# Nanobody substitutions against a DUF2188 domain-containing protein

Target, a DUF2188 domain-containing protein from Actinomycetota: MTAAPNRYVVDVRRDGGWVVAIVDPSGRDASLRACRDETEALTYASTVRQHIFWLSEEKLREYYRLPEPGREA

Starting nanobody, numbered sequentially along the chain: QVQLVESGGGLVQPGGSLRLSCAASGFTSPIEFMAWFRQAPGKEREGVSWLEVGNGATTYVDSVKDRFTISRHNANNTVYLQMNMLKPEDTAIYYCAALELIILRGSIRNKYYWGQGTQVTVSS

Here is the predicted structure of the unmutated complex.
């Protein structure tokens, strides 16, 4: 049995720079944040992962002003 | 195969103590965080405590601060939750959770795992 977990994912990307994506349960990028360097990206990502742990999906969307997840598949 | 196994739950009187254990196994990548959640009947789940494996930093929800302590043995992936001064409001199923970091070419992603839970009941 599993509790109703927050299904959002944080992805730290190196693509010409440092970008942190908050990915919704449908697999779409719900937020993209460009960071100045690796330290900023890893710190922000760690903070978001902690919030995903503490917050429901609804509260996470409210906190980060995320759109409703895609309905794809 | 990843497993999280909780133990240590039970029935206890108000003011009592319990120690929960969570044994984690089967991970092939680093565990960044280990944590405890709880869910009472008819309520949303609530995060209880969070431990960063690398630096040992801990975080607690305000309602359990100074009563609950999360800790970890250095030699294994077993995390504990010492619960003191228990109140009826602490009655819930307690779940262990772990965050595995998946390091891929060009990205770092998270994957969460949850155990089956252990019941804690605080009642006279």
């Amino acid at each position: 049995m599993t509790a109703a977990p927050n299904r959002y994912v944080v992805d730290v990307r190196r693509d010409g720079g440092w970008v942190v994506a908050i990915v919704d349960p449908s697999g779409r990028d719900a937020s993209l944040r460009a960071c100045r360097d690796e330290t900023e990206a890893l710190t922000y990502a760690s903070t978001v992962r902690q919030h995903i742990f503490w917050l429901s999906e609804e509260k996470l969307r409210e906190y980060y002003r995320l759109p409703e997840p895609g309905r794809e598949a | 195969q990843v497993q999280l196994v909780e133990s240590g739950g039970g029935l206890v009187q108000p003011g009592g103590s319990l120690r929960l254990s969570c044994a984690a196994s089967g991970f092939t990548s680093p565990i960044e965080f280990m944590a405890w959640f709880r869910q009472a009947p008819g309520k949303e789940r609530e995060g209880v405590s969070w431990l960063e494996v690398g630096n040992g930093a801990t975080t607690y929800v305000d309602s359990v601060k100074d009563r609950f302590t999360i800790s970890r043995h250095n030699a294994n992936n077993t995390v504990y939750l010492q619960m003191n001064m228990l109140k009826p409001e602490d009655t819930a199923i307690y779940y262990c959770a772990a965050l595995e970091l998946i390091i891929l070419r060009g990205s770092i992603r998270n994957k969460y795992y949850w155990g089956q839970g252990t019941q804690v009941t605080v009642s006279s």

Every structure and binding outcome here is computed rather than measured.

## Mutant 1

Q: Is combining F33Y and N110I in the starting nanobody likely to harm binding?

A: Yes, it is likely harmful. In the parent, CDR1 residue F33 has no steady contact, while CDR3 residue N110 rests against target V9 and R49 and hydrogen-bonds to the target's V10 backbone. Isoleucine's side chain cannot form that bond, but the mutant cannot be placed reliably, so the cause is uncertain. The starting design remains the parent.

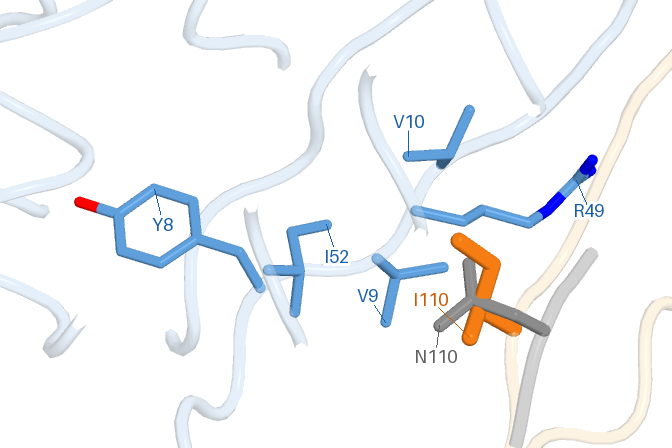
N110I near target V9, V10 and R49, with the mutant laid onto the parent's pose (old side chain gray, new one orange, target residues blue). Throughout, dashed lines are the polar contacts of just the one model drawn; the discussion ignores those that don't recur across predictions.

## Mutant 2

Q: What is the expected binding outcome of N110Q?

A: Binding is probably about unchanged. Glutamine carries the same amide one carbon farther out. It preserves the contacts with target V9 and R49 and the bond to the V10 backbone, and adds a hydrogen bond to R49, while binder R109 loses touch with target V9. The longer amide appears to fit without a net benefit, and the parent stays.

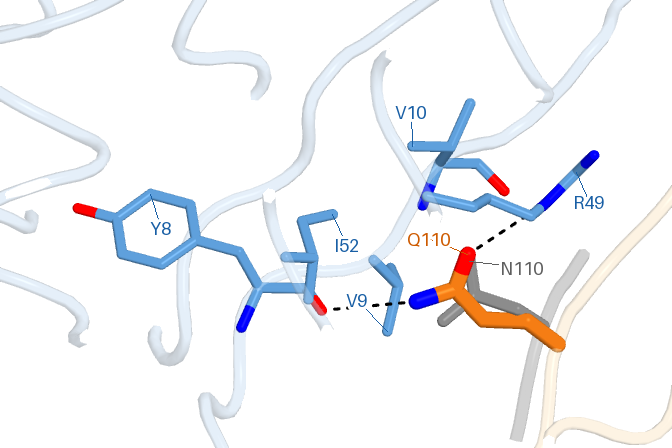
N110Q beside target V9, V10 and R49.

## Mutant 3

Q: Does F33Y with N110H weaken or strengthen the predicted grip on the target?

A: It strengthens it. Binder Y33 now lies against Q50 and F53 on the target's helix. Binder H110 gives up the backbone hydrogen bond but touches target V9, V10 and R49. Mutant 1 also carries Y33, so histidine evidently suits position 110 better than isoleucine, although the gain over the parent cannot be divided between the substitutions. This mutant becomes the parent.

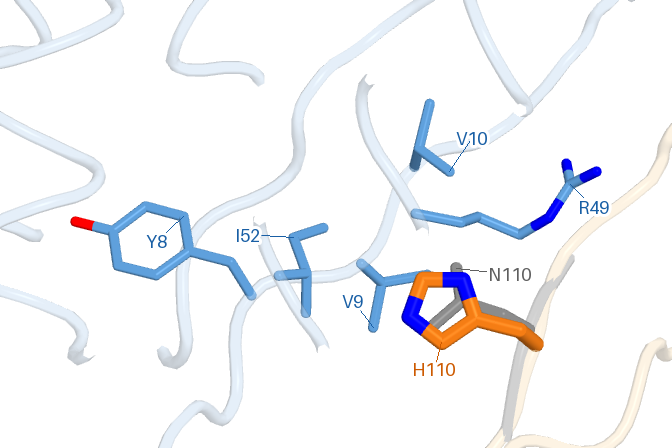
N110H beside target V9, V10 and R49.

## Mutant 4

Q: Is the W50N, I108T mutant predicted to bind more tightly than the parent?

A: No, less tightly. In CDR2, W50 covers target Q50 and W54, whereas the small asparagine reaches only W54. In CDR3, I108 touches target V12 and pairs with its backbone, but threonine merely grazes target R49. The backbone bond from binder G106 to target R14 also disappears. Either loss of hydrophobic bulk could be responsible, and neither substitution is kept.

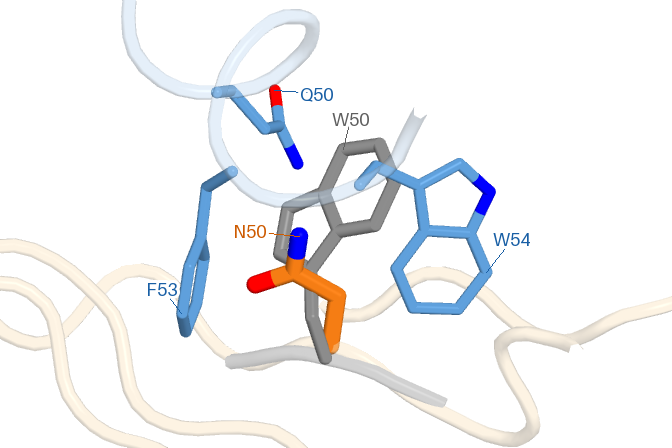
W50N near target Q50, F53 and W54, with the parent laid onto the mutant's pose.

## Mutant 5

Q: In short, what is the expected effect of S29G with R105T?

A: The pair is expected to enhance binding. Neither position 29 in CDR1 nor position 105 in CDR3 touches the target steadily, before or after, so the contacts do not explain the gain. Glycine adds flexibility and threonine removes a positive charge, which might influence the loops indirectly. Both are carried forward.

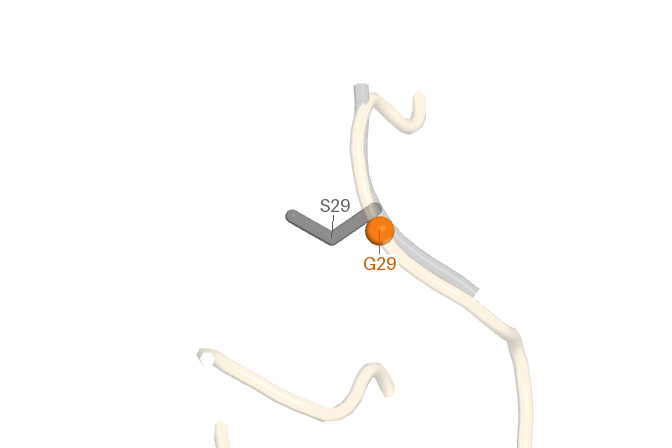
S29G, with no target residue close enough to be drawn.

## Mutant 6

Q: True or false: S107E with H110S makes the nanobody a weaker predicted binder.

A: True, much weaker. CDR3 residue S107 hydrogen-bonds to target D11. Glutamate touches target R13 but also sets its negative charge beside D11, which plausibly repels it. Binder S110 trades histidine's packing against target V9, V10 and R49 for a bond to the V10 backbone. This mutant alone cannot separate those effects, and the parent stays.

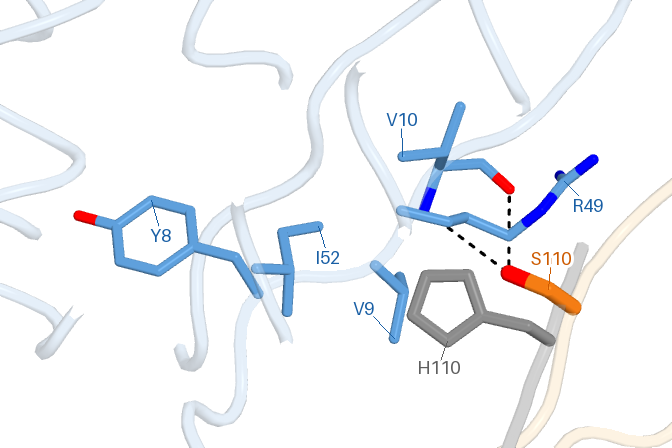
H110S beside target V9, V10 and R49.

## Mutant 7

Q: Is I103L with S107E likely to harm binding?

A: Yes, it is likely harmful. Position 103 in CDR3 has no steady contact as either isoleucine or leucine. At binder position 107, serine's hydrogen bond again gives way to a glutamate pressed against the like-charged target D11. Repulsion is the likelier explanation, although I103L is not tested alone. Both are dropped.

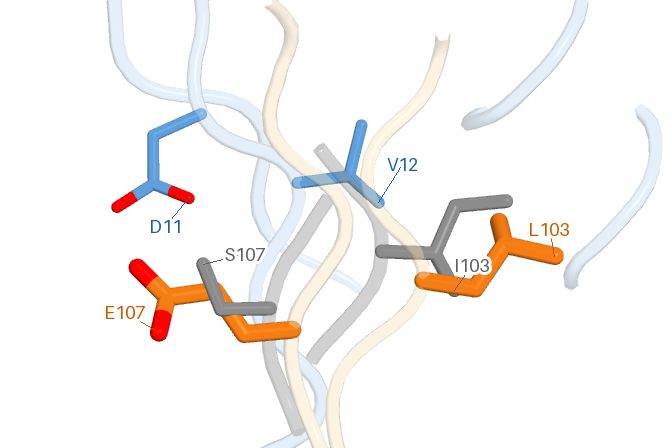
S107E and I103L, with target D11 and V12.

## Mutant 8

Q: What is the expected binding outcome of L99F with R109K?

A: Binding is probably greatly diminished. In the parent's CDR3, L99 nestles against target R49 and F53, while R109 touches target V9 and forms a salt bridge with D11. Phenylalanine may crowd the helix, and lysine keeps the charge but lacks arginine's broad hydrogen-bonding group. The mutant has no dependable modelled pose, so both explanations are conjecture. The parent stays.

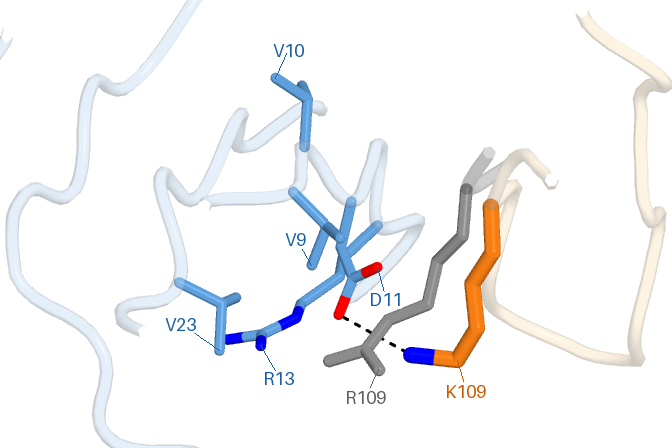
R109K near target V9, D11 and R13.

## Mutant 9

Q: Does Y33M with H110M weaken or strengthen the predicted grip?

A: It weakens it. Binder M33 still meets target Q50 and F53, and binder M110 retains target V9, V10 and R49 while adding I52. However, the hydrogen bond from binder S107 to target D11 is lost. Flexible methionines may hold these surfaces less precisely than rings do, even while touching the same residues. Neither is kept.

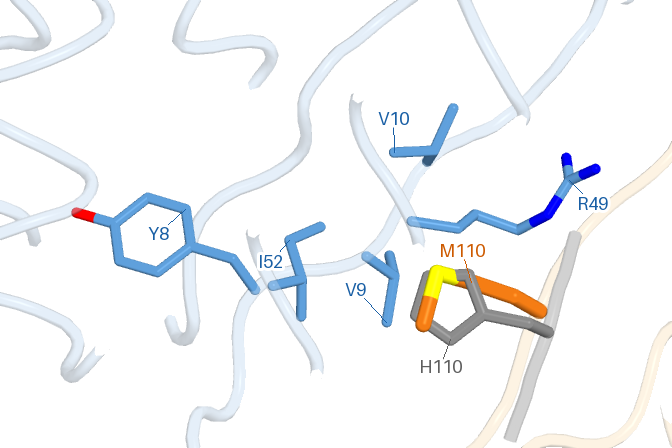
H110M among target V9, V10, R49 and I52.

## Mutant 10

Q: Is the G106Y mutant predicted to bind more tightly than the parent?

A: Yes, more tightly. Glycine at this CDR3 position offers only a backbone hydrogen bond to target R14. Tyrosine keeps it and lays its side chain against target D15. The backbones of binder L104 and T105 now bond to target R14 too, and binder Y33 bonds to the target's S46 backbone. The ring plausibly steadies CDR3 against the target's loop. This is the new parent.

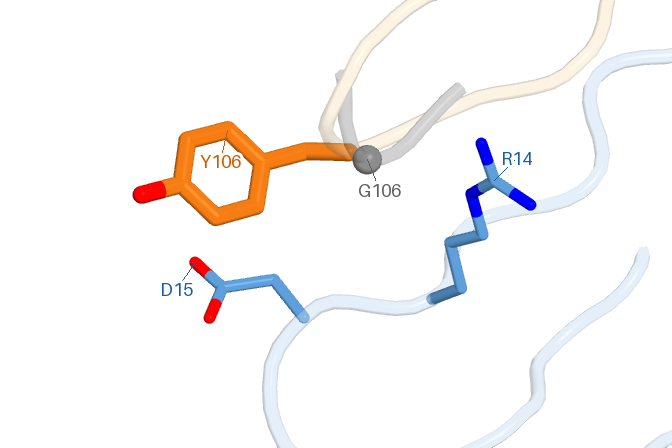
G106Y beside target R14 and D15.

## Mutant 11

Q: Briefly, what is the expected effect of E52N with S107E?

A: The pair is expected to diminish binding. Position 52 in CDR2 has no steady contact with either side chain. Binder S107 only brushes target D11, V12 and R14 in this parent, but glutamate again brings like charge near D11. The salt bridge from binder R109 to target D11 also vanishes, suggesting that the added acid disturbs it. The parent stays.

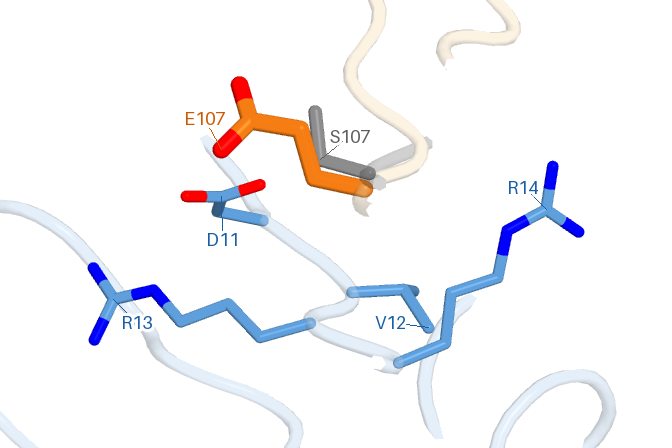
S107E near target D11, V12, R13 and R14.

## Mutant 12

Q: True or false: Y106V makes the nanobody a weaker predicted binder.

A: True, it becomes weaker. Valine preserves both the backbone bond to target R14 and the contact with target D15, so the contacts alone do not explain the loss. Its short, branched side chain may cover the loop less well than a broad ring. Binder Y106 is retained.

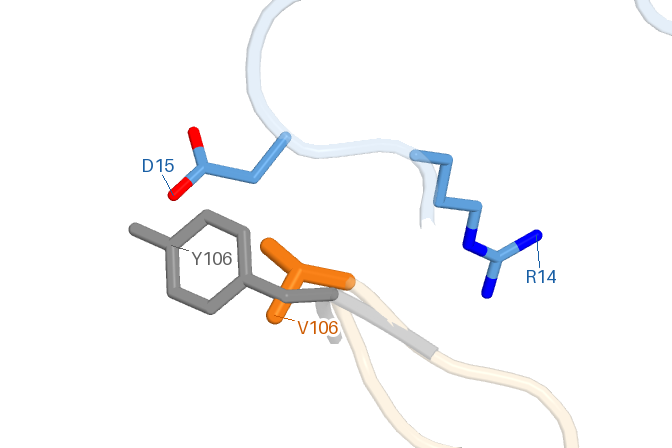
Y106V beside target R14 and D15.

## Mutant 13

Q: Is S107E with H110S likely to harm binding in the present parent?

A: Yes, it is likely harmful. Binder E107 again crowds the negatively charged target D11. Binder S110 bonds to the target's V10 backbone but gives up histidine's packing against V9, V10, R49 and I52. Binder Y33 also loses its hold on target S46, Q50 and F53. The recurring charge clash is a suspect, and the pair is dropped.

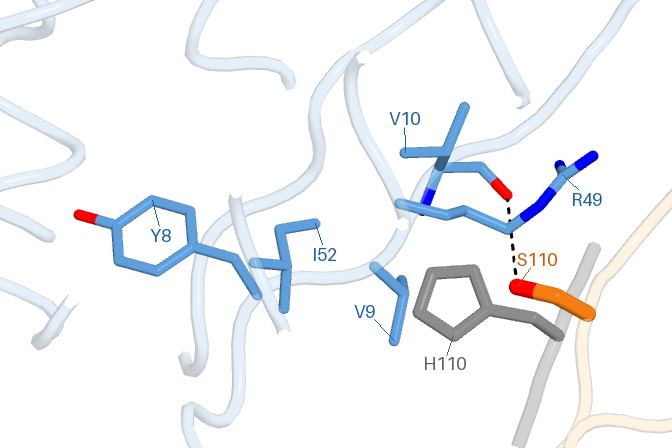
H110S near target V9, V10, R49 and I52.

## Mutant 14

Q: What is the expected binding outcome of E52N with H110S?

A: Binding is probably improved. Binder N52 has no steady contact, and binder S110 only skims target V9, V10 and R49, where histidine sits firmly. Elsewhere, binder R45, W50 and T59 gain contacts with target P5, F53 and W54, respectively, while binder Y33 lets go of target S46 and Q50. The nanobody may be settling slightly differently on the helix.

Neither substitution can be credited alone. Each loses when paired with S107E on this same parent (mutants 11 and 13), which points to that glutamate as the liability. E52N and H110S are carried forward.

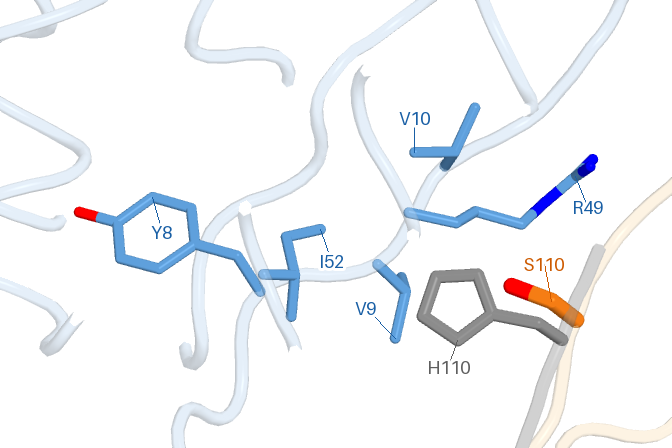
H110S near target V9, V10, R49 and I52.

## Mutant 15

Q: Does S107N with I108L weaken or strengthen the predicted grip?

A: It weakens it greatly. Binder N107 leans on target D11, which serine only brushes. Binder L108 keeps the backbone bond to target V12, but its side chain meets V12 instead of R14. Binder L104 and T105 also lose their bonds to target R14. Either substitution might be displacing this stretch of CDR3, and the parent stays.

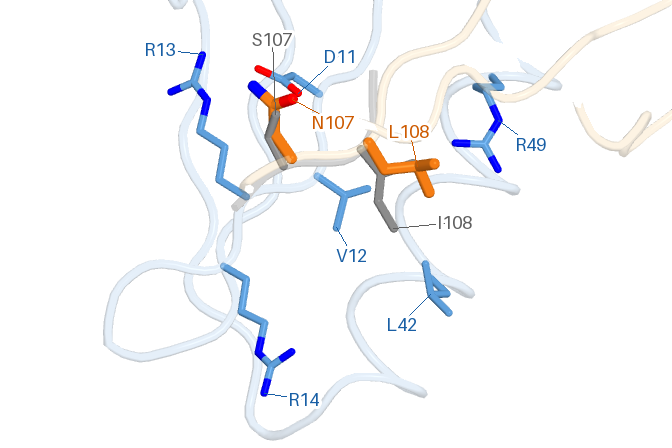
I108L and S107N near target D11, V12, R14 and L42.

## Mutant 16

Q: Is the I108M mutant predicted to bind more tightly than the parent?

A: No, far less tightly. Methionine preserves the backbone bond to target V12 but leaves R14 for V12 and L42. Binder L104 and T105 lose their bonds to target R14, and binder Y106 leaves target D15. New hydrogen bonds from binder Y33 and S110 do not compensate. Isoleucine's compact hydrophobic shape appears to keep CDR3 seated, so it stays.

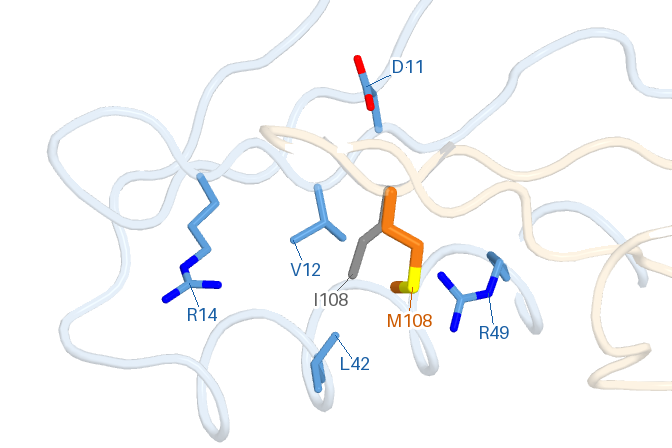
I108M among target V12, R14 and L42.

## Mutant 17

Q: In short, what is the expected effect of Y106G?

A: It is expected to diminish binding greatly. Glycine keeps its backbone bond to target R14 but loses the contact with D15. Binder L104, T105 and I108 all release target R14. This largely reverses mutant 10 and supports the inference that tyrosine organizes its neighbours. The substitution is dropped.

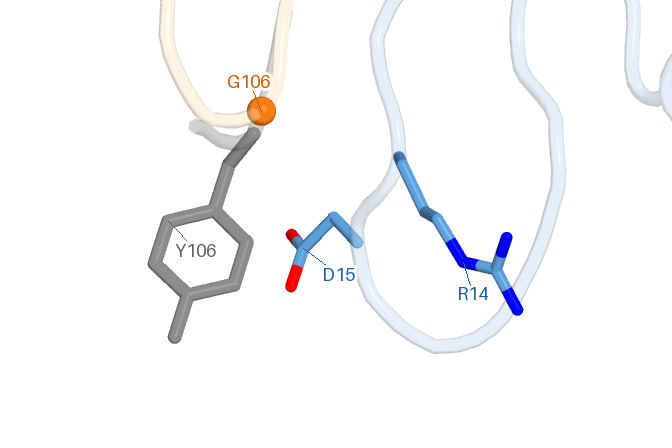
Y106G beside target R14 and D15.

## The resulting design

Mutant 14 is the best overall, with a confidently modelled interface and far better predicted binding than the starting nanobody. It differs from the start by S29G, F33Y, E52N, R105T, G106Y and N110S.

Final sequence: QVQLVESGGGLVQPGGSLRLSCAASGFTGPIEYMAWFRQAPGKEREGVSWLNVGNGATTYVDSVKDRFTISRHNANNTVYLQMNMLKPEDTAIYYCAALELIILTYSIRSKYYWGQGTQVTVSS

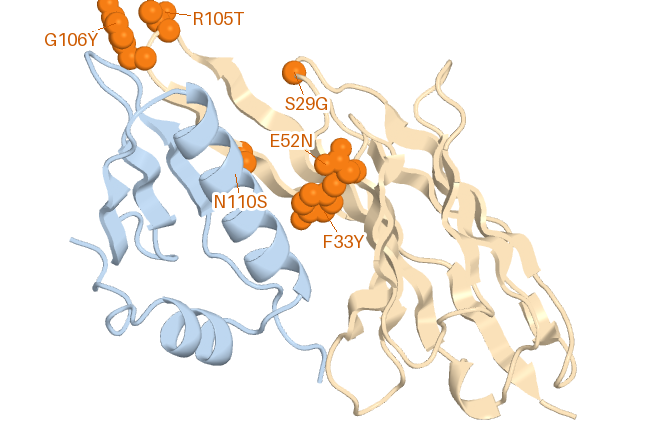
The whole final complex, with the target pale blue, the binder pale orange and the side chains that differ from the start as orange spheres.

## What this target wants

The predictions favor a CDR3 that follows the target's strand and loop from D11 to D15. Binder position 106 does best with tyrosine's broad ring and position 108 with isoleucine, which together appear to support the backbone bonds to target V12 and R14. Binder R109 supplies positive charge opposite target D11, with a small, neutral serine nearby at 107.

On the target's helix, the favored design places binder Y33, A35, W50 and T59 against the largely aromatic patch of Q50, F53 and W54. Binder L99 and the acidic E32 meet target R49, though none of these helix contacts is tested alone. Binder position 110 is more forgiving, accepting polar asparagine, glutamine, histidine or serine depending on context.

The predictions disfavor glutamate at binder position 107, glycine or valine at 106, and methionine at 108. Threonine or leucine at 108, isoleucine or methionine at 110, and substitutions at 50, 99 and 109 also lose, but only in pairs, so those warnings are less certain.